An antibody against this site on Klebsiella pneumoniae N(4)-acetylcytidine amidohydrolase faces mixed chemistry: aromatic and aliphatic side chains lie among acidic and basic ones, and covering the former means taking water from the latter. All structures and binding effects described here are computed, not measured.

Target sequence: MQANDITFFQRFQEDILAGRKTITIRDAAESHFKPGDVLRVGRYEDDGYFCTIAVTATSTVTLDTLTEEHARQENMTLEQLRQVIMEIYPAEDRFYVIEFKRL

Starting antibody Fv: VH: QVQLVQSGAEVKKPGSSVKVSCKASGGTFTLSALSWVRQAPGQGLEYLGYIDVLTGLTNYNEKFKGRVTITADKSTSTAYMELSSLRSEDTAVYYCARRIIYDSYGSPAFDVWGQGTMVTVSS VL: DVVMTQSPLSLPVTLGQPASISCRSSQSLENPFGQDPLNWFQQRPGQSPRRLIYKASNLASGVPDRFSGSGSGTDFTLKISRVEAEDVGVYYCMQNIRAPYTFGQGTKLEIK

Numbering is sequential along each chain. Antibody residues are marked heavy or light, and unmarked residues belong to the target. Each mutant is compared with the parent sequence, the best design up to that point.

## Mutant 1

Heavy Leu57 to Tyr, heavy Ile101 to Leu and light Ile97 to Leu enter together. Originally, heavy Leu57 touches Gln10, heavy Ile101 lies against Phe9, Arg11 and Phe12, and light Ile97 grazes Tyr44. With these mutations, the complex is predicted to be slightly more stable, and all three carry forward.

Heavy Tyr57 additionally reaches Glu45, heavy Leu101 gives up Phe12, and light Leu97 forms a backbone hydrogen bond with Tyr44. Heavy Asp52 and heavy Thr55 gain hydrogen bonds to Gln10. The added contacts may help, but no single mutation can be credited.

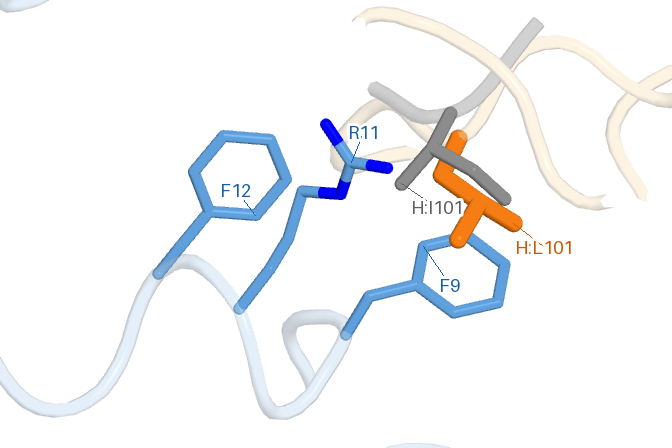
Heavy Ile101 to Leu beside Phe9, Arg11 and Phe12, with the old side chain gray, the new one orange and target residues blue. In every panel, a dashed line is a polar contact in that particular model; the description keeps to bonds found in a majority of the models.

## Mutant 2

Heavy Thr28, which brushes Gln80 and Gln83, becomes Ile, and light Leu97, bonded to Tyr44, reverts to Ile. Swap these in and the antibody ends up a weaker predicted binder, so the parent sequence stays.

Heavy Ile28 rests against both glutamines, and the Tyr44 bond survives. Covering polar amides with hydrocarbon may be costly, although that mutation is not isolated.

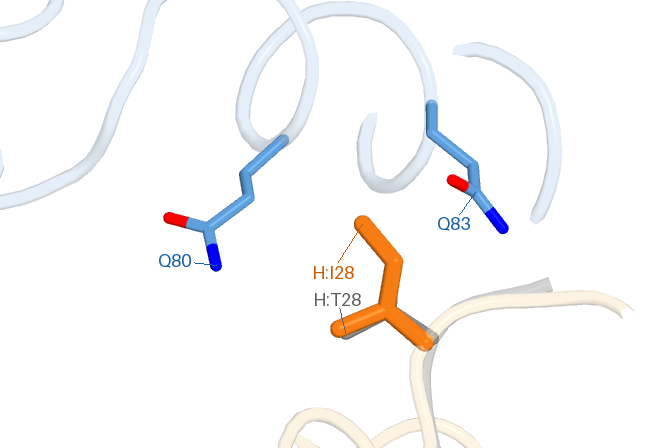
Heavy Thr28 to Ile beside Gln80 and Gln83.

## Mutant 3

This mutant combines heavy Ser32 to Gln, heavy Asp52 to Thr and light Phe33 to Arg. The original heavy residues hold Arg11 by a backbone hydrogen bond and a salt bridge, respectively, while light Phe33 meets Glu30, His32 and target Phe33. Here the mutations sharply lower predicted binding and are discarded.

The complex cannot be modelled reliably, leaving the new contacts unknown. Removing both a charge partner and an aromatic contact is a plausible cause.

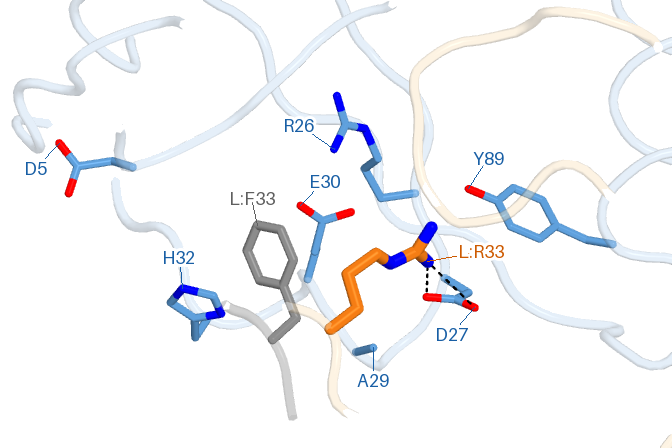
Light Phe33 to Arg, with target residues including Asp27, Glu30 and His32.

## Mutant 4

Heavy Thr30 to Asp alters a residue sharing a backbone hydrogen bond with Arg11, and heavy Tyr50 to Lys alters one that skims Glu45. The computed outcome is negative for binding, and neither is kept.

Heavy Asp30 retains the bond, but heavy Lys50 finds no lasting partner, and hydrogen bonds to Gln10 disappear. Neither new charge forms a salt bridge that might repay any loss of hydration.

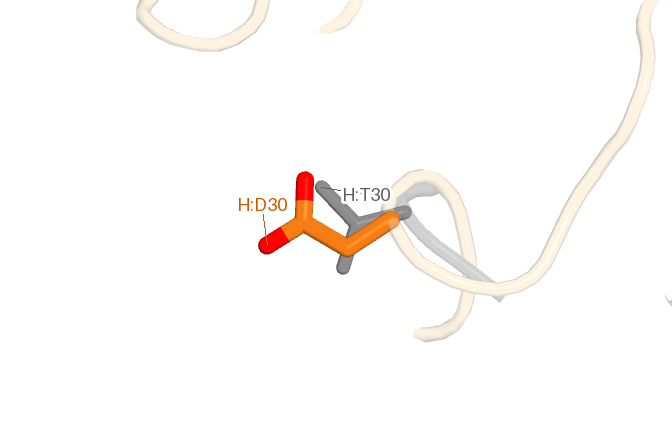
Heavy Thr30 to Asp, with no target residue near enough to draw.

## Mutant 5

Heavy Tyr102 to Ile accompanies light Gln35 to Tyr. Heavy Tyr102, in CDR-H3, sits among Glu74, Met76, Val84 and Ile88, hydrogen bonding to Glu74 and the Ile25 backbone. Light Gln35 touches Ala29. The pair is predicted to preserve affinity and is not adopted.

Heavy Ile102 keeps only Ile88, while light Tyr35 adds Glu30. The original hydroxyl may contribute little overall, or gains elsewhere may mask its loss.

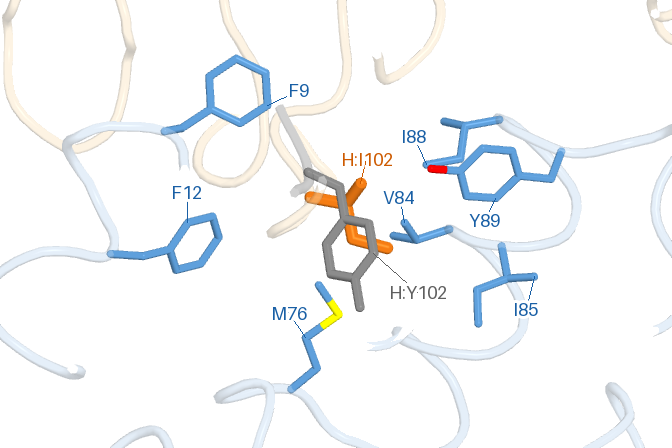
Heavy Tyr102 to Ile, with Met76, Val84 and Ile88 among its surroundings.

## Mutant 6

The mutations are heavy Arg98 to Tyr, heavy Ile100 to Val and heavy Tyr102 to Asp. Beforehand, the arginine pairs with Glu87, the isoleucine contacts Val84, Glu87 and Ile88, and the tyrosine occupies its pocket. If the antibody acquires all three, the complex is expected to be far less stable, so the parent sequence stands.

The salt bridge becomes a hydrogen bond, heavy Val100 keeps the same neighbours, and heavy Asp102 touches only Val84 and Ile88. A carboxylate in nonpolar surroundings and the lost charge pair are both likely penalties.

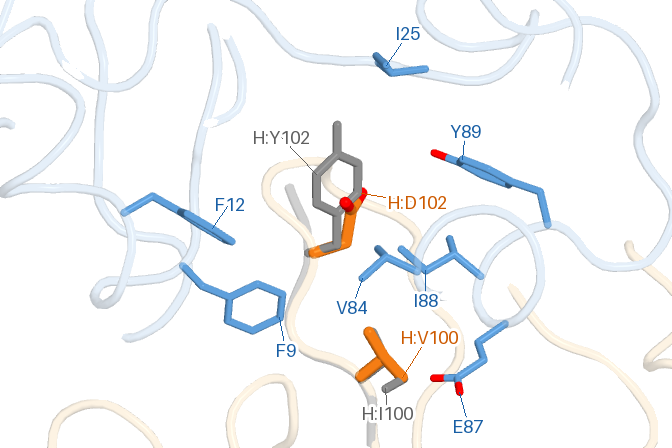
Heavy Tyr102 to Asp and heavy Ile100 to Val near Val84, Glu87 and Ile88.

## Mutant 7

Heavy Ile100, on the helix bearing Val84, Glu87 and Ile88, becomes Leu, and heavy Tyr105, against Thr7, becomes Pro. When introduced together, they have little effect on modelled binding and are not retained.

Heavy Pro105 adds Phe9 and Tyr44, whereas heavy Leu100 loses Val84 and heavy Ser32 loses its bond with Arg11. Gains and losses may cancel.

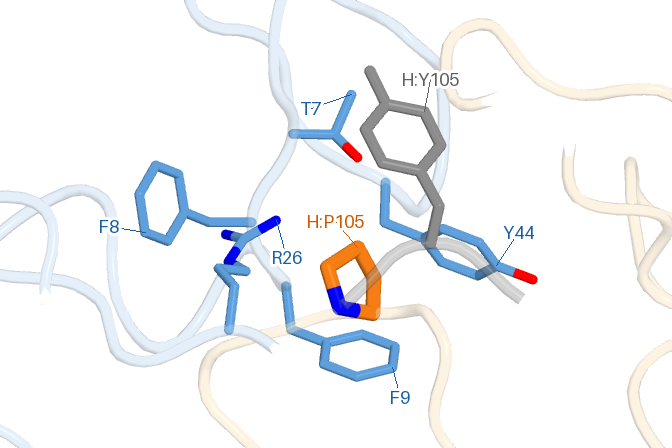
Heavy Tyr105 to Pro near Thr7, Phe9 and Tyr44, with the old antibody overlaid on the new pose.

## Mutant 8

Heavy Ser104 to Met replaces a residue hydrogen bonded to Glu30. The computed outcome is flat for binding, and serine stays.

The methionine leans on Tyr89 instead, apparently trading a polar contact for a nonpolar one of similar worth.

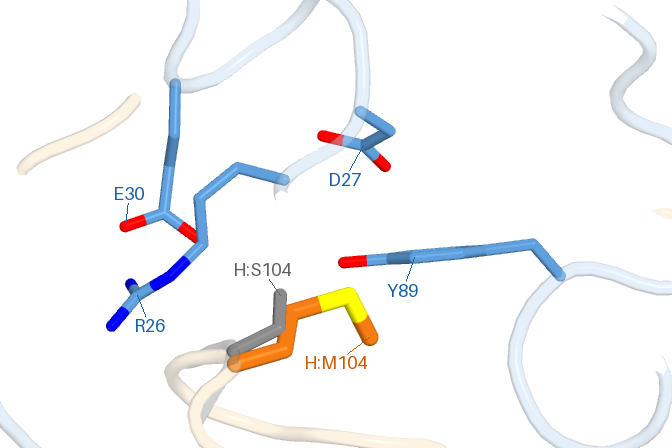
Heavy Ser104 to Met among Arg26, Asp27, Glu30 and Tyr89.

## Mutant 9

Light Asn96 to Ser and light Leu97 to Ile change CDR-L3 residues that each share a backbone hydrogen bond with Tyr44. Here predicted binding holds steady, leaving the parent sequence in place.

Both bonds persist, as is reasonable for interactions that rely on the main chain.

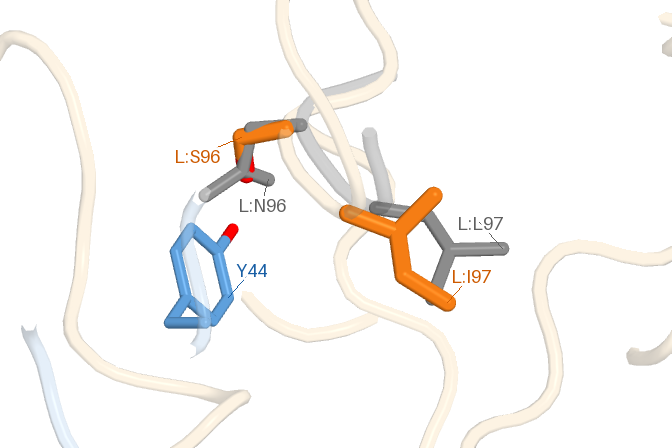
Light Asn96 to Ser and light Leu97 to Ile beside Tyr44.

## Mutant 10

Heavy Tyr102 to Phe removes only the hydroxyl from the residue bonded to Glu74 and the Ile25 backbone. Introduced alone, it improves predicted binding and joins the parent sequence.

The ring keeps Glu74, Met76, Val84 and Ile88 as neighbours and also fits against Ile25, Leu81 and Ile85. In this largely nonpolar pocket, the hydroxyl's bonds probably fail to repay its burial. That reading also fits the mutants carrying isoleucine, nonpolar but smaller, and charged aspartate.

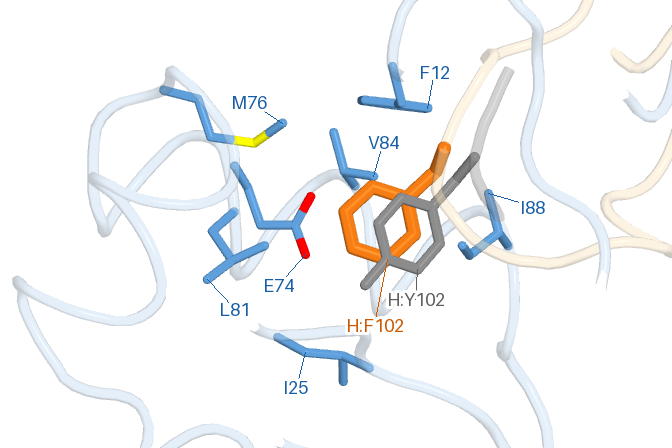
Heavy Tyr102 to Phe amid Ile25, Glu74, Met76, Leu81, Val84 and Ile88.

## Mutant 11

Heavy Pro108, resting on Ile88, becomes Gly, and light Leu97, now only grazing Tyr44, becomes Ile. Computed binding is about level with the parent sequence, which is kept.

Glycine makes no persistent contact, while light Ile97 still grazes Tyr44. New contacts from light Phe33 to Asp5 and Thr7 may offset the heavy chain's losses.

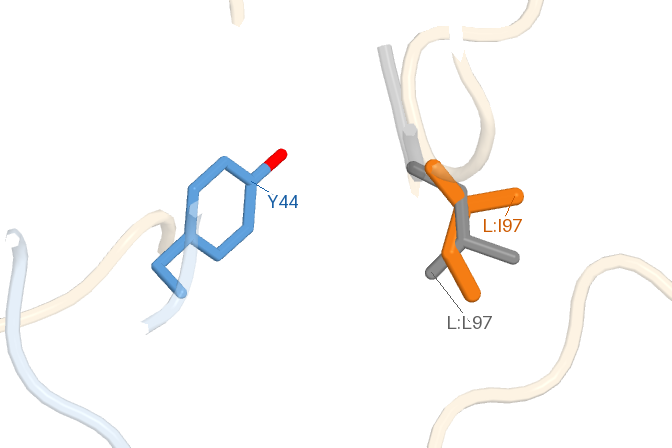
Light Leu97 to Ile beside Tyr44.

## Mutant 12

Heavy Tyr105 to Pro is paired with light Pro32 to Ile. In the parent sequence, heavy Tyr105 touches Thr7 and Tyr44, and light Pro32 has no regular partner. The mutant is predicted to be strongly affinity-enhancing, and both mutations carry forward.

Heavy Pro105 nestles against Thr7, Phe8, Phe9 and Tyr44, while light Ile32 reaches Asp5 and Ile6, so together they cover a continuous stretch of target. Proline may also stiffen CDR-H3. However, the same proline appears in neutral mutant 7, and neither mutation is tested alone, so the credit belongs to the pair.

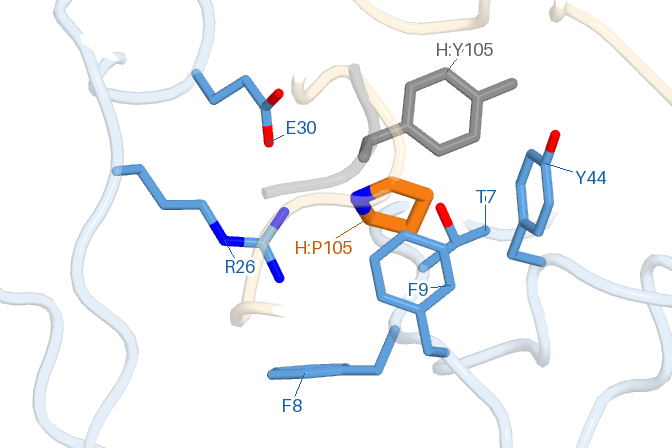
Heavy Tyr105 to Pro near Thr7, Phe8, Phe9 and Tyr44.

## Mutant 13

Light Asn96, linked to Tyr44 by a backbone hydrogen bond, becomes Thr. With this mutation, the complex is expected to be about as stable as before, and asparagine stays.

The bond survives, as it does with serine, suggesting tolerance for small polar side chains.

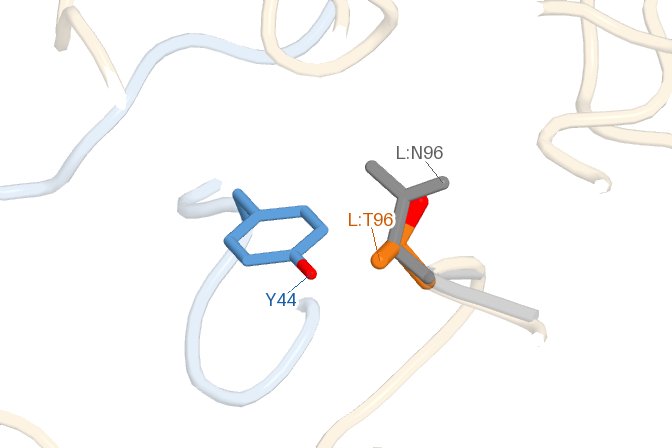
Light Asn96 to Thr beside Tyr44.

## Mutant 14

Heavy Ser107 to Pro changes a CDR-H3 residue lying against Ile88. Swap it in and the antibody ends up a slightly weaker predicted binder, so serine remains.

The proline keeps Ile88 and adds Tyr89, but neighbouring heavy Pro108 loses Ile88. Consecutive prolines may constrain the loop unfavourably.

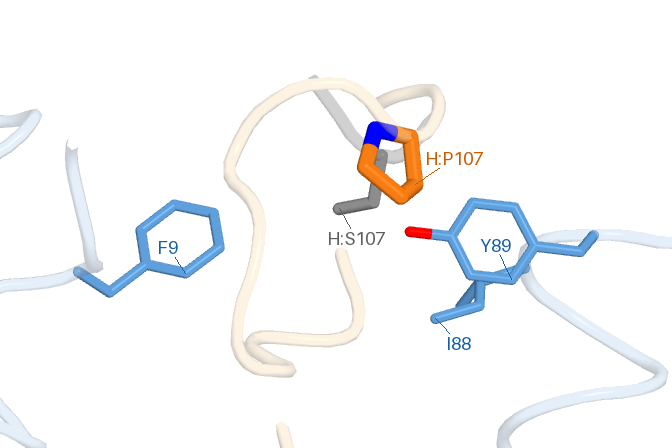
Heavy Ser107 to Pro near Phe9, Ile88 and Tyr89.

## What the predictions favour

The best design is mutant 12, predicted to bind far better than the starting antibody, with a confidently modelled interface. It carries heavy Tyr57, Leu101, Phe102 and Pro105, plus light Ile32 and Leu97.

Final sequence: VH: QVQLVQSGAEVKKPGSSVKVSCKASGGTFTLSALSWVRQAPGQGLEYLGYIDVLTGYTNYNEKFKGRVTITADKSTSTAYMELSSLRSEDTAVYYCARRILFDSPGSPAFDVWGQGTMVTVSS VL: DVVMTQSPLSLPVTLGQPASISCRSSQSLENIFGQDPLNWFQQRPGQSPRRLIYKASNLASGVPDRFSGSGSGTDFTLKISRVEAEDVGVYYCMQNLRAPYTFGQGTKLEIK

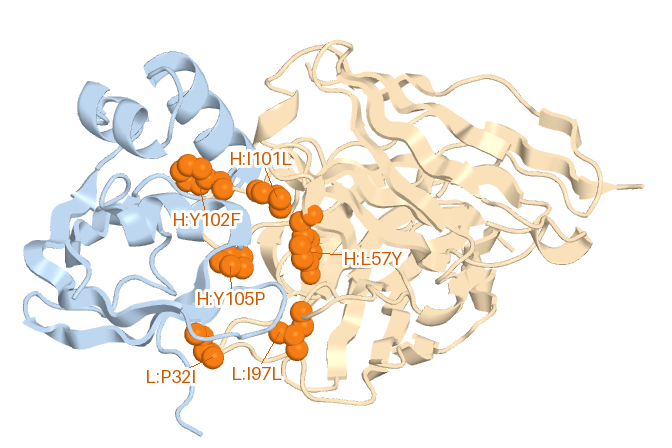
The final complex, with the target pale blue, the antibody pale orange and side chains that differ from the start as orange spheres.

The predictions favour a nonpolar aromatic ring at heavy 102, filling the pocket between Ile25 and the Leu81 to Ile88 helix. They also favour proline at heavy 105 together with isoleucine at light 32, covering Asp5 to Phe9. Aliphatic residues at heavy 100 and 101 and an aromatic at light 33 extend the packing.

Complementary charges surround these contacts, although none is tested alone: heavy Asp52 pairs with Arg11, heavy Arg98 with Glu87, heavy Asp103 with Lys21 and light Lys55 with Asp27. Heavy 104 and light 96 tolerate the alternatives tried.

The predictions disfavour combinations that put charge in the pocket, remove salt bridges or add unpartnered charges. More tentatively, they argue against isoleucine at heavy 28 and, mildly, proline at heavy 107.